An antibody Fv against a PTS EIIA type-4 domain

The surface covered by this antibody ran from a short strand, through a glycine-rich loop, into a helix that began with a pair of aspartates. It offered hydrophobic side chains, exposed backbone and a patch of negative charge. The target was a PTS EIIA type-4 domain-containing protein from Gemmatimonadota.

Target sequence: MSDGVEQETPVRAIVAGHGTFASGIISAVDQITGRGGQFVAFSNTGLGLDDIQGTLAAALDASHARVIFTDLPAGSCTMAVRRMIRDRPGVLLVTGINLSLLLDFAMQDDADPAHAVQAALDRGRASMVVHGA

Starting Fv: VH: EVQLQESGPSLVKPSQTLSLTCSVTGDSITSGLWSWIRKFPGNKLEYMGYILQLGVIIYHPSLKSRISITRDTSKNQYYLQLNSVTTEDTATYYCASLEGDVWGAGTTVTVSS VL: DIVLTQSPATLSVTPGDSVSLSCRASQSVDDDLHWYQQKSHESPRLLIKYVSQSVSGIPSRFSGSGSGTDFTLSINSVETEDFGMYFCQQNSRRPRTFGGGTKLEIK

A model of the two together, with the target as the first chain:
């Protein structure tokens, strides 16, 4: 009751991928930050392109999410999202994500999705280093 | 091990409603995606409809005016209802995981006067 | 609707023969093509998923190949338990469709 200002669903983004990628990475974000509730997980297992596209569209329509994260830069999830968002201005797709990227996004309370996504992308890229080379 | 079992009538009269139950054991139905498939005389298989994530249910276009698929998570069951059946609905009805790796034994339903 | 055309309709072989079953799609299904076996009085059994991926519990004599619109299920050294119906199936476009089947029977 003390925070009744929040009248929208807490879901800020959808994570889509193969197998248990989405649920697994969200569970890690939740373990580390307690903020996994910002995400809805989607698995492409057993689904063709039309089913992926339709389900993700329904998820966007049922929420205020304006960002979709996918596991790979190409593949059925990414292709379905690219097709679906052509008619949805303001929805952003971020492909090939890692845990650091998603953690940074989860910790930002920025209302502008584009700024939050760019910062998370920069952090995610920076997190991939080689030691011992 | 996940197991599926169909139950329901073996004979239904034309214009009546066919109602089938799929009982799932060995896992929760909330952890999977589920379908109804039928096989007509002559070996033609048809997906009738299926349950996707987030409450999305898909029906075959030719059936969508008379089909309903529902579930009851407390009973770990999902259901098929097909209204206004005709003799062309005579088939063996299967429940199956959407990935197709687990199938029920099937139940043969005859639509006849 | 995507039509999956299987050929031949019937294939008569002797145990030990190696055979190929054809599935042709009316338009591209990418790699979303799967193979099922159904023996008399049994439910369908998934043999191969995504064109060529193995399924746990399926003998290695079953393999799949192809792309786009042309797909093949190969059975190396057919065994007596392999006789029955074989169906291809696609999930790329709604509605999901099955092929008409190939009956593999003893010569």
């Amino acid at each position: 009751m003390s925070d009744g200002v929040e009248q929208e669903t807490p879901v800020r983004a959808i994570v889509a991928g193969h197998g248990t990628f989405a649920s697994g990475i969200i569970s890690a974000v939740d373990q580390i930050t307690g903020r996994g509730g910002q995400f809805v997980a989607f698995s492409n297992t057993g689904l063709g392109l039309d089913d992926i596209q339709g389900t993700l569209a329904a998820a966007l329509d049922a929420s205020h999410a304006r960002v979709i994260f996918t596991d790979l830069p190409a593949g059925s999830c990414t292709m379905a999202v690219r097709r679906m968002i052509r008619d949805r201005p303001g929805v952003l797709l971020v492909t090939g994500i890692n845990l650091s990227l998603l953690l940074d996004f989860a910790m930002q309370d920025d209302a502008d999705p584009a700024h939050a996504v760019q910062a998370a992308l920069d952090r995610g890229r920076a997190s991939m280093v080689v030691h011992g080379a | 091990e996940v197991q599926l079992q169909e139950s329901g009538p073996s004979l239904v009269k034309p214009s009546q409603t066919l109602s089938l139950t799929c009982s799932v054991t060995g896992d929760s139905i909330t952890s999977g995606l589920w379908s109804w498939i039928r096989k007509f005389p002559g070996n033609k298989l048809e997906y009738m409809g299926y349950i996707l994530q987030l409450g999305v249910i898909i029906y075959h276009p030719s059936l969508k005016s008379r089909i309903s698929i529902t579930r009851d998570t407390s009973k770990n069951q999902y259901y098929l209802q097909l209204n206004s059946v005709t003799t062309e609905d005579t088939a063996t009805y299967y429940c199956a995981s959407l990935e197709g790796d687990v199938w029920g034994a099937g139940t043969t339903v005859t639509v006849s006067s | 609707d995507i039509v999956l055309t299987q050929s031949p309709a019937t294939l008569s072989v002797t145990p030990g023969d190696s055979v190929s079953l054809s599935c042709r799609a009316s338009q591209s299904v990418d790699d979303d093509l799967h193979w099922y076996q159904q023996k008399s009085h049994e439910s369908p059994r998934l043999l191969i998923k995504y064109v060529s991926q193995s399924v746990s519990g399926i003998p290695s004599r079953f393999s799949g190949s192809g792309s786009g619109t042309d797909f093949t299920l190969s059975i190396n050294s057919v065994e007596t338990e392999d006789f029955g119906m074989y169906f291809c199936q696609q999930n790329s476009r709604r509605p999901r469709t099955f092929g008409g089947g190939t009956k593999l029977e003893i010569k």

All structures and binding effects were computed, not measured. Binder residues are marked VH or VL and numbered sequentially along each chain; unmarked residues belong to the target. Each candidate was made from the current lead and compared with it, beginning with the starting Fv.

The first candidate carried VL Y50F, at a CDR-L2 tyrosine that only grazed G46 and L47. Predicted binding was essentially unchanged, and the swap was not kept. The phenylalanine made no lasting contact, suggesting that the hydroxyl contributed little at this stage.

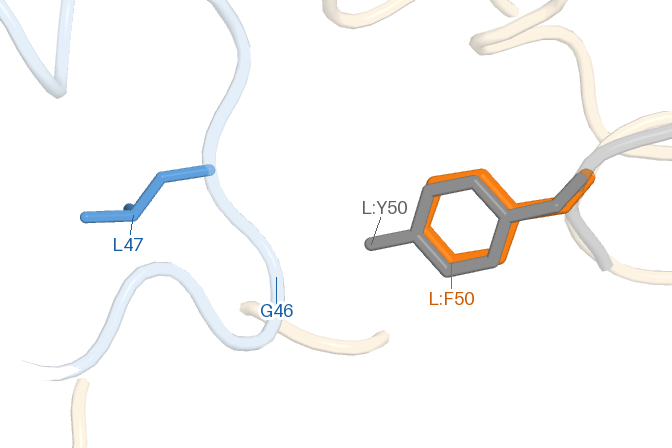
VL Y50F beside target G46 and L47, with the old side chain gray, the new one orange and target residues blue. These views use one predicted model apiece and draw its polar contacts as dashes; a bond that most other predictions lack is treated as absent in the text.

VH L98R replaced a CDR-H3 leucine that also lay lightly against G46 and L47. This was predicted to impair binding, and it was dropped. The arginine could not be placed with confidence; a long, charged side chain may fit poorly beside this nonpolar part of the loop.

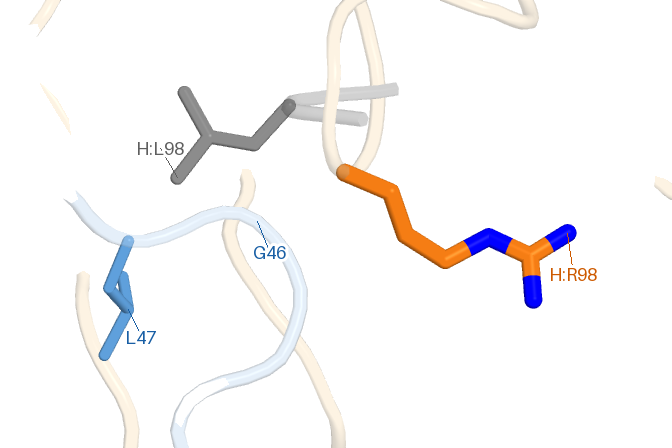
VH L98R near target G46 and L47.

In CDR-L3, VL N91I changed an asparagine that brushed G46, G48 and L49. The candidate was predicted to bind far more tightly and became the current lead. The isoleucine packed against L47 and G48. Around it, VL Y50 gained hydrogen bonds to the backbone of G46 and L47, and VL S92 a backbone hydrogen bond with L49, although VL R94 stopped packing on D51. A hydrophobic side chain probably seated the loop better, bringing its backbone within reach of neighboring groups.

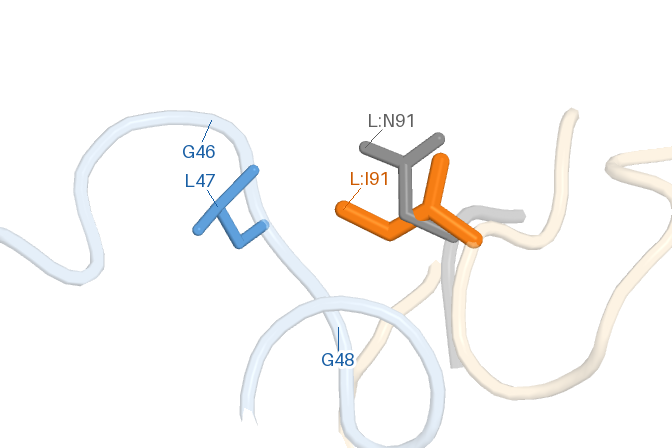
VL N91I with target G46, L47 and G48.

VH L54F altered a CDR-H2 leucine resting on V40, T55 and A59. The predicted effect was positive, and this candidate took over as the current lead. The phenylalanine kept those contacts and also reached F42. Its broader ring likely covered more of the hydrophobic patch between strand and helix.

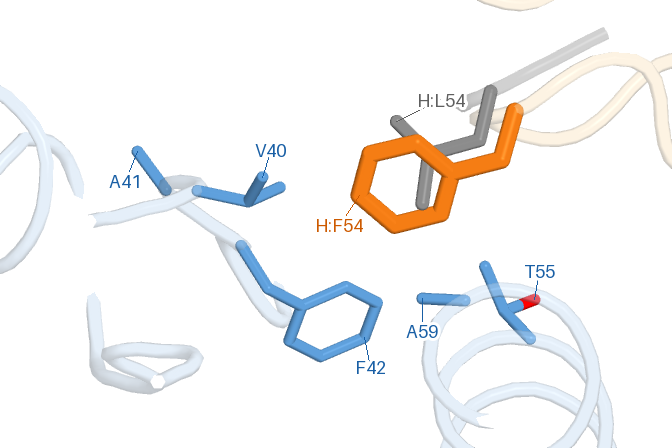
VH L54F among target V40, A41, F42, T55 and A59.

Next came VL S92L, at a serine whose backbone was hydrogen-bonded to that of D50. It made little difference to predicted binding and was set aside. The leucine backbone bonded to both L49 and D50, but VL D32 lost its hydrogen bond to the L49 backbone, VL Y50 lost its bond to L47, and VL I91 no longer packed on G48. Gains and losses may have canceled.

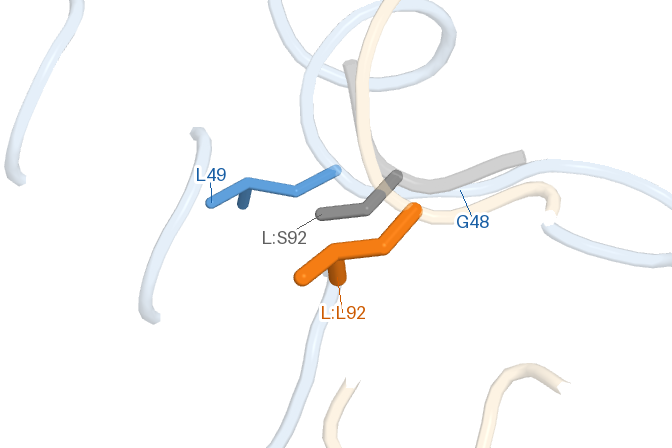
VL S92L beside target G48 and L49.

VH Q53I replaced a CDR-H2 glutamine that packed on F42 and hydrogen-bonded to the S43 backbone. The swap was predicted to weaken binding, so the glutamine stayed. Isoleucine touched F42 and T55 but had no polar group for the strand, and the added packing apparently did not repay that loss.

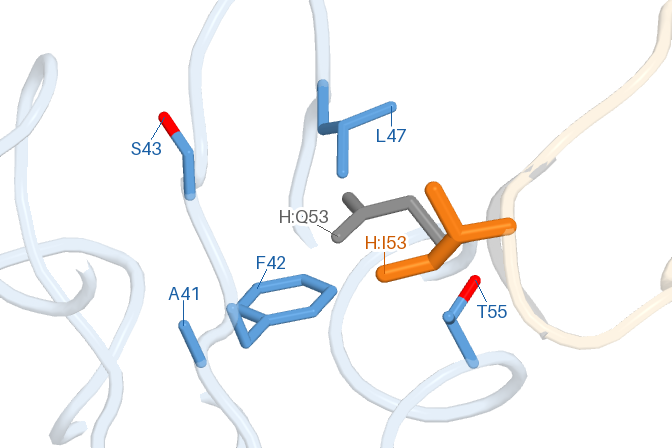
VH Q53I with target A41, F42, S43, L47 and T55.

VH L98V shortened the CDR-H3 leucine, which by then packed on L47. This was predicted to improve binding and was carried into the current lead. The valine only skimmed G46 and L47, so direct contacts did not explain the gain. Taken with the arginine result, it hinted that a compact side chain fits this space best.

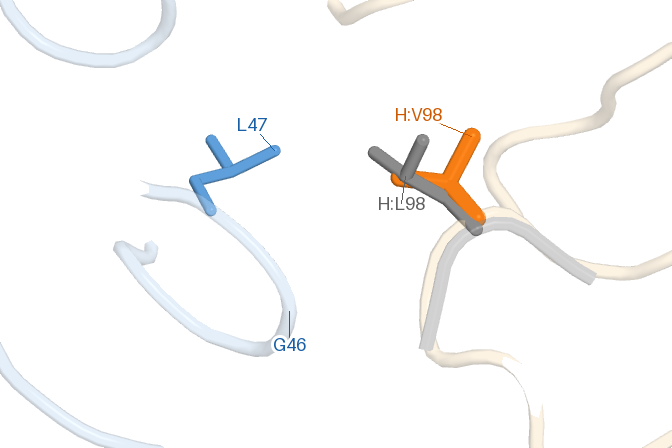
VH L98V near target G46 and L47.

VL S92L was then tried on this new background, where the serine still shared a backbone hydrogen bond with D50. Again the predicted effect was neutral, and the serine remained. The leucine bonded to the backbone of L49 and D50 and now also packed on L49, but the same neighboring contacts were lost as before, probably offsetting the gain.

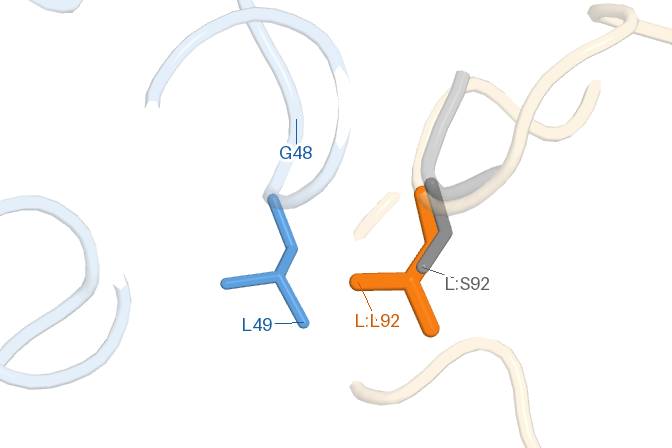
VL S92L on the new background, with target G48 and L49.

VL D30S removed a charge from CDR-L1, at a position with no stable target contact. Predicted binding stayed about level, and the swap was not adopted. The serine found no partner either, as might be expected outside the contact surface.

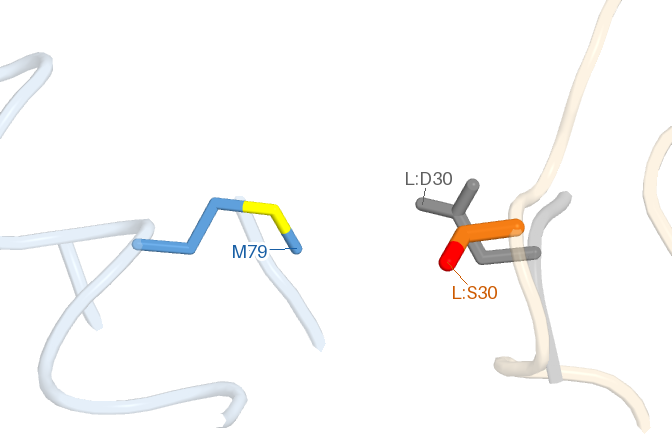
VL D30S and target M79.

VH Y50F took the hydroxyl from a CDR-H2 tyrosine that both packed on D51 and hydrogen-bonded to it. The candidate was predicted to bind much more weakly and was discarded. The ring still packed on D51, but the hydrogen bond was gone. A carboxylate enclosed in an interface needs donors in place of water, which likely explains why so small a change cost so much.

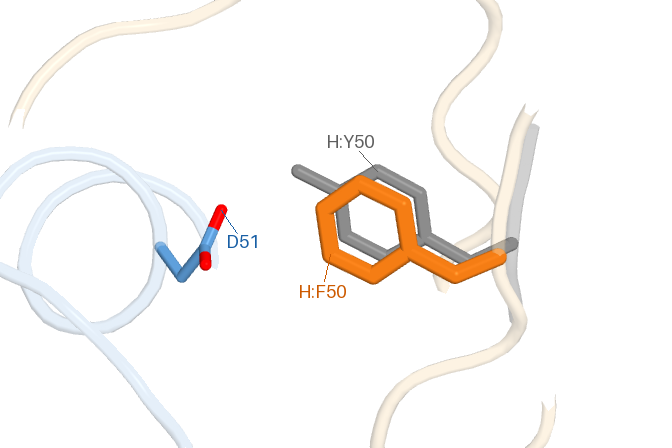
VH Y50F beside target D51.

VL I91T put a smaller, polar residue in place of the isoleucine lying against L47 and G48. The predicted effect was negative, and the current lead stood. Threonine traded that packing for a backbone hydrogen bond with G48. VL S92 gained a backbone bond with L49, while VL D32 and VL Y50 lost their bonds to L49 and L47, respectively. With both asparagine and threonine trailing isoleucine, hydrophobic bulk appeared to matter here.

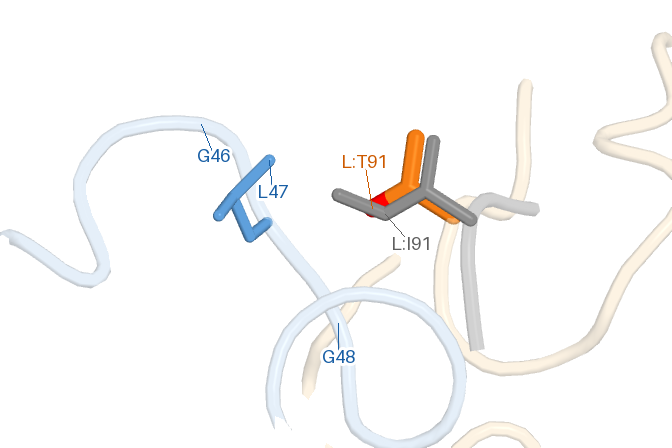
VL I91T with target G46, L47 and G48.

VL V51A trimmed a CDR-L2 valine that had no persistent contact with the target. No clear change in binding was predicted, so the valine was retained. The alanine also stayed clear of the target. Nearby, VL Y50 gained packing on G46 and VL S92 a backbone bond with L49, while VL D32 lost its bond to L49, shifts that seemed to balance.

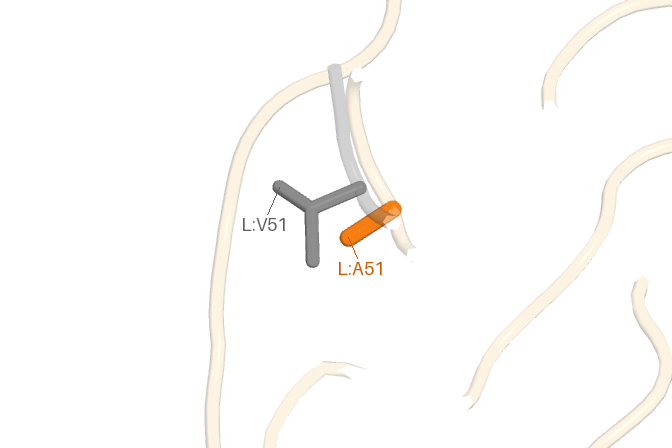
VL V51A, with no target residue close enough to be drawn.

VH Q53V revisited the glutamine, now packed on F42 and hydrogen-bonded to the backbone of both A41 and S43. Binding was predicted to weaken, and the swap was rejected. Valine kept only the F42 contact. Like isoleucine, it could not bond to the strand, which pointed to the amide as the useful feature.

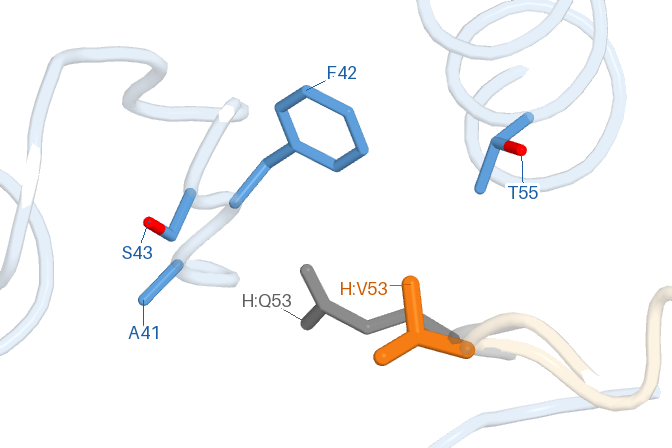
VH Q53V with target A41, F42, S43 and T55.

VL Y50Q replaced the tyrosine that now hydrogen-bonded to the backbone of G46 and L47. The candidate was predicted to bind about as well as the current lead, which was kept. Glutamine just reached L47, VL D32 lost its bond to L49, and VL S92 gained one. The tyrosine's hydrogen bonds thus appeared dispensable, though the contacts did not show why.

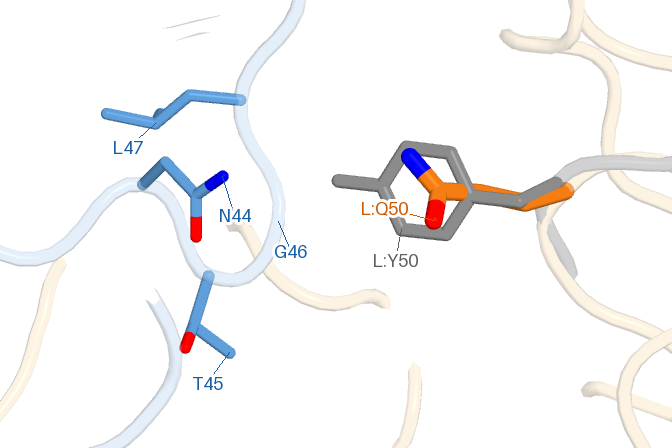
VL Y50Q along target N44, T45, G46 and L47.

The best design overall combined VL N91I, VH L54F and VH L98V. It was predicted to bind far more tightly than the starting Fv, with a confidently modelled interface.

Final Fv: VH: EVQLQESGPSLVKPSQTLSLTCSVTGDSITSGLWSWIRKFPGNKLEYMGYILQFGVIIYHPSLKSRISITRDTSKNQYYLQLNSVTTEDTATYYCASVEGDVWGAGTTVTVSS VL: DIVLTQSPATLSVTPGDSVSLSCRASQSVDDDLHWYQQKSHESPRLLIKYVSQSVSGIPSRFSGSGSGTDFTLSINSVETEDFGMYFCQQISRRPRTFGGGTKLEIK

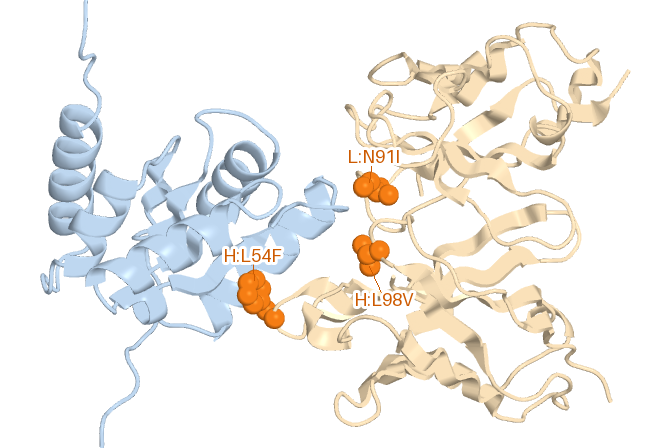
The final complex, with the target pale blue, the binder pale orange and side chains that differ from the start as orange spheres.

The predictions favored a binder that met each part of this surface with matching chemistry. They called for a hydrophobic side chain at VL 91 against L47 and G48, an aromatic ring at VH 54 over V40, F42, T55 and A59, and a compact residue at VH 98. They also favored keeping the tyrosine hydroxyl at VH 50 for D51 and the glutamine at VH 53 for the backbone of A41 and S43. Salt bridges from VL R93 to D50, and from VL R94 and VL R96 to D51, completed the modelled interface, although those positions were never varied. The swaps tried at VL 30, 50, 51 and 92 made little difference. The changes to avoid were arginine at VH 98, a small polar residue at VL 91, and nonpolar replacements for the hydrogen-bonding side chains at VH 50 and VH 53.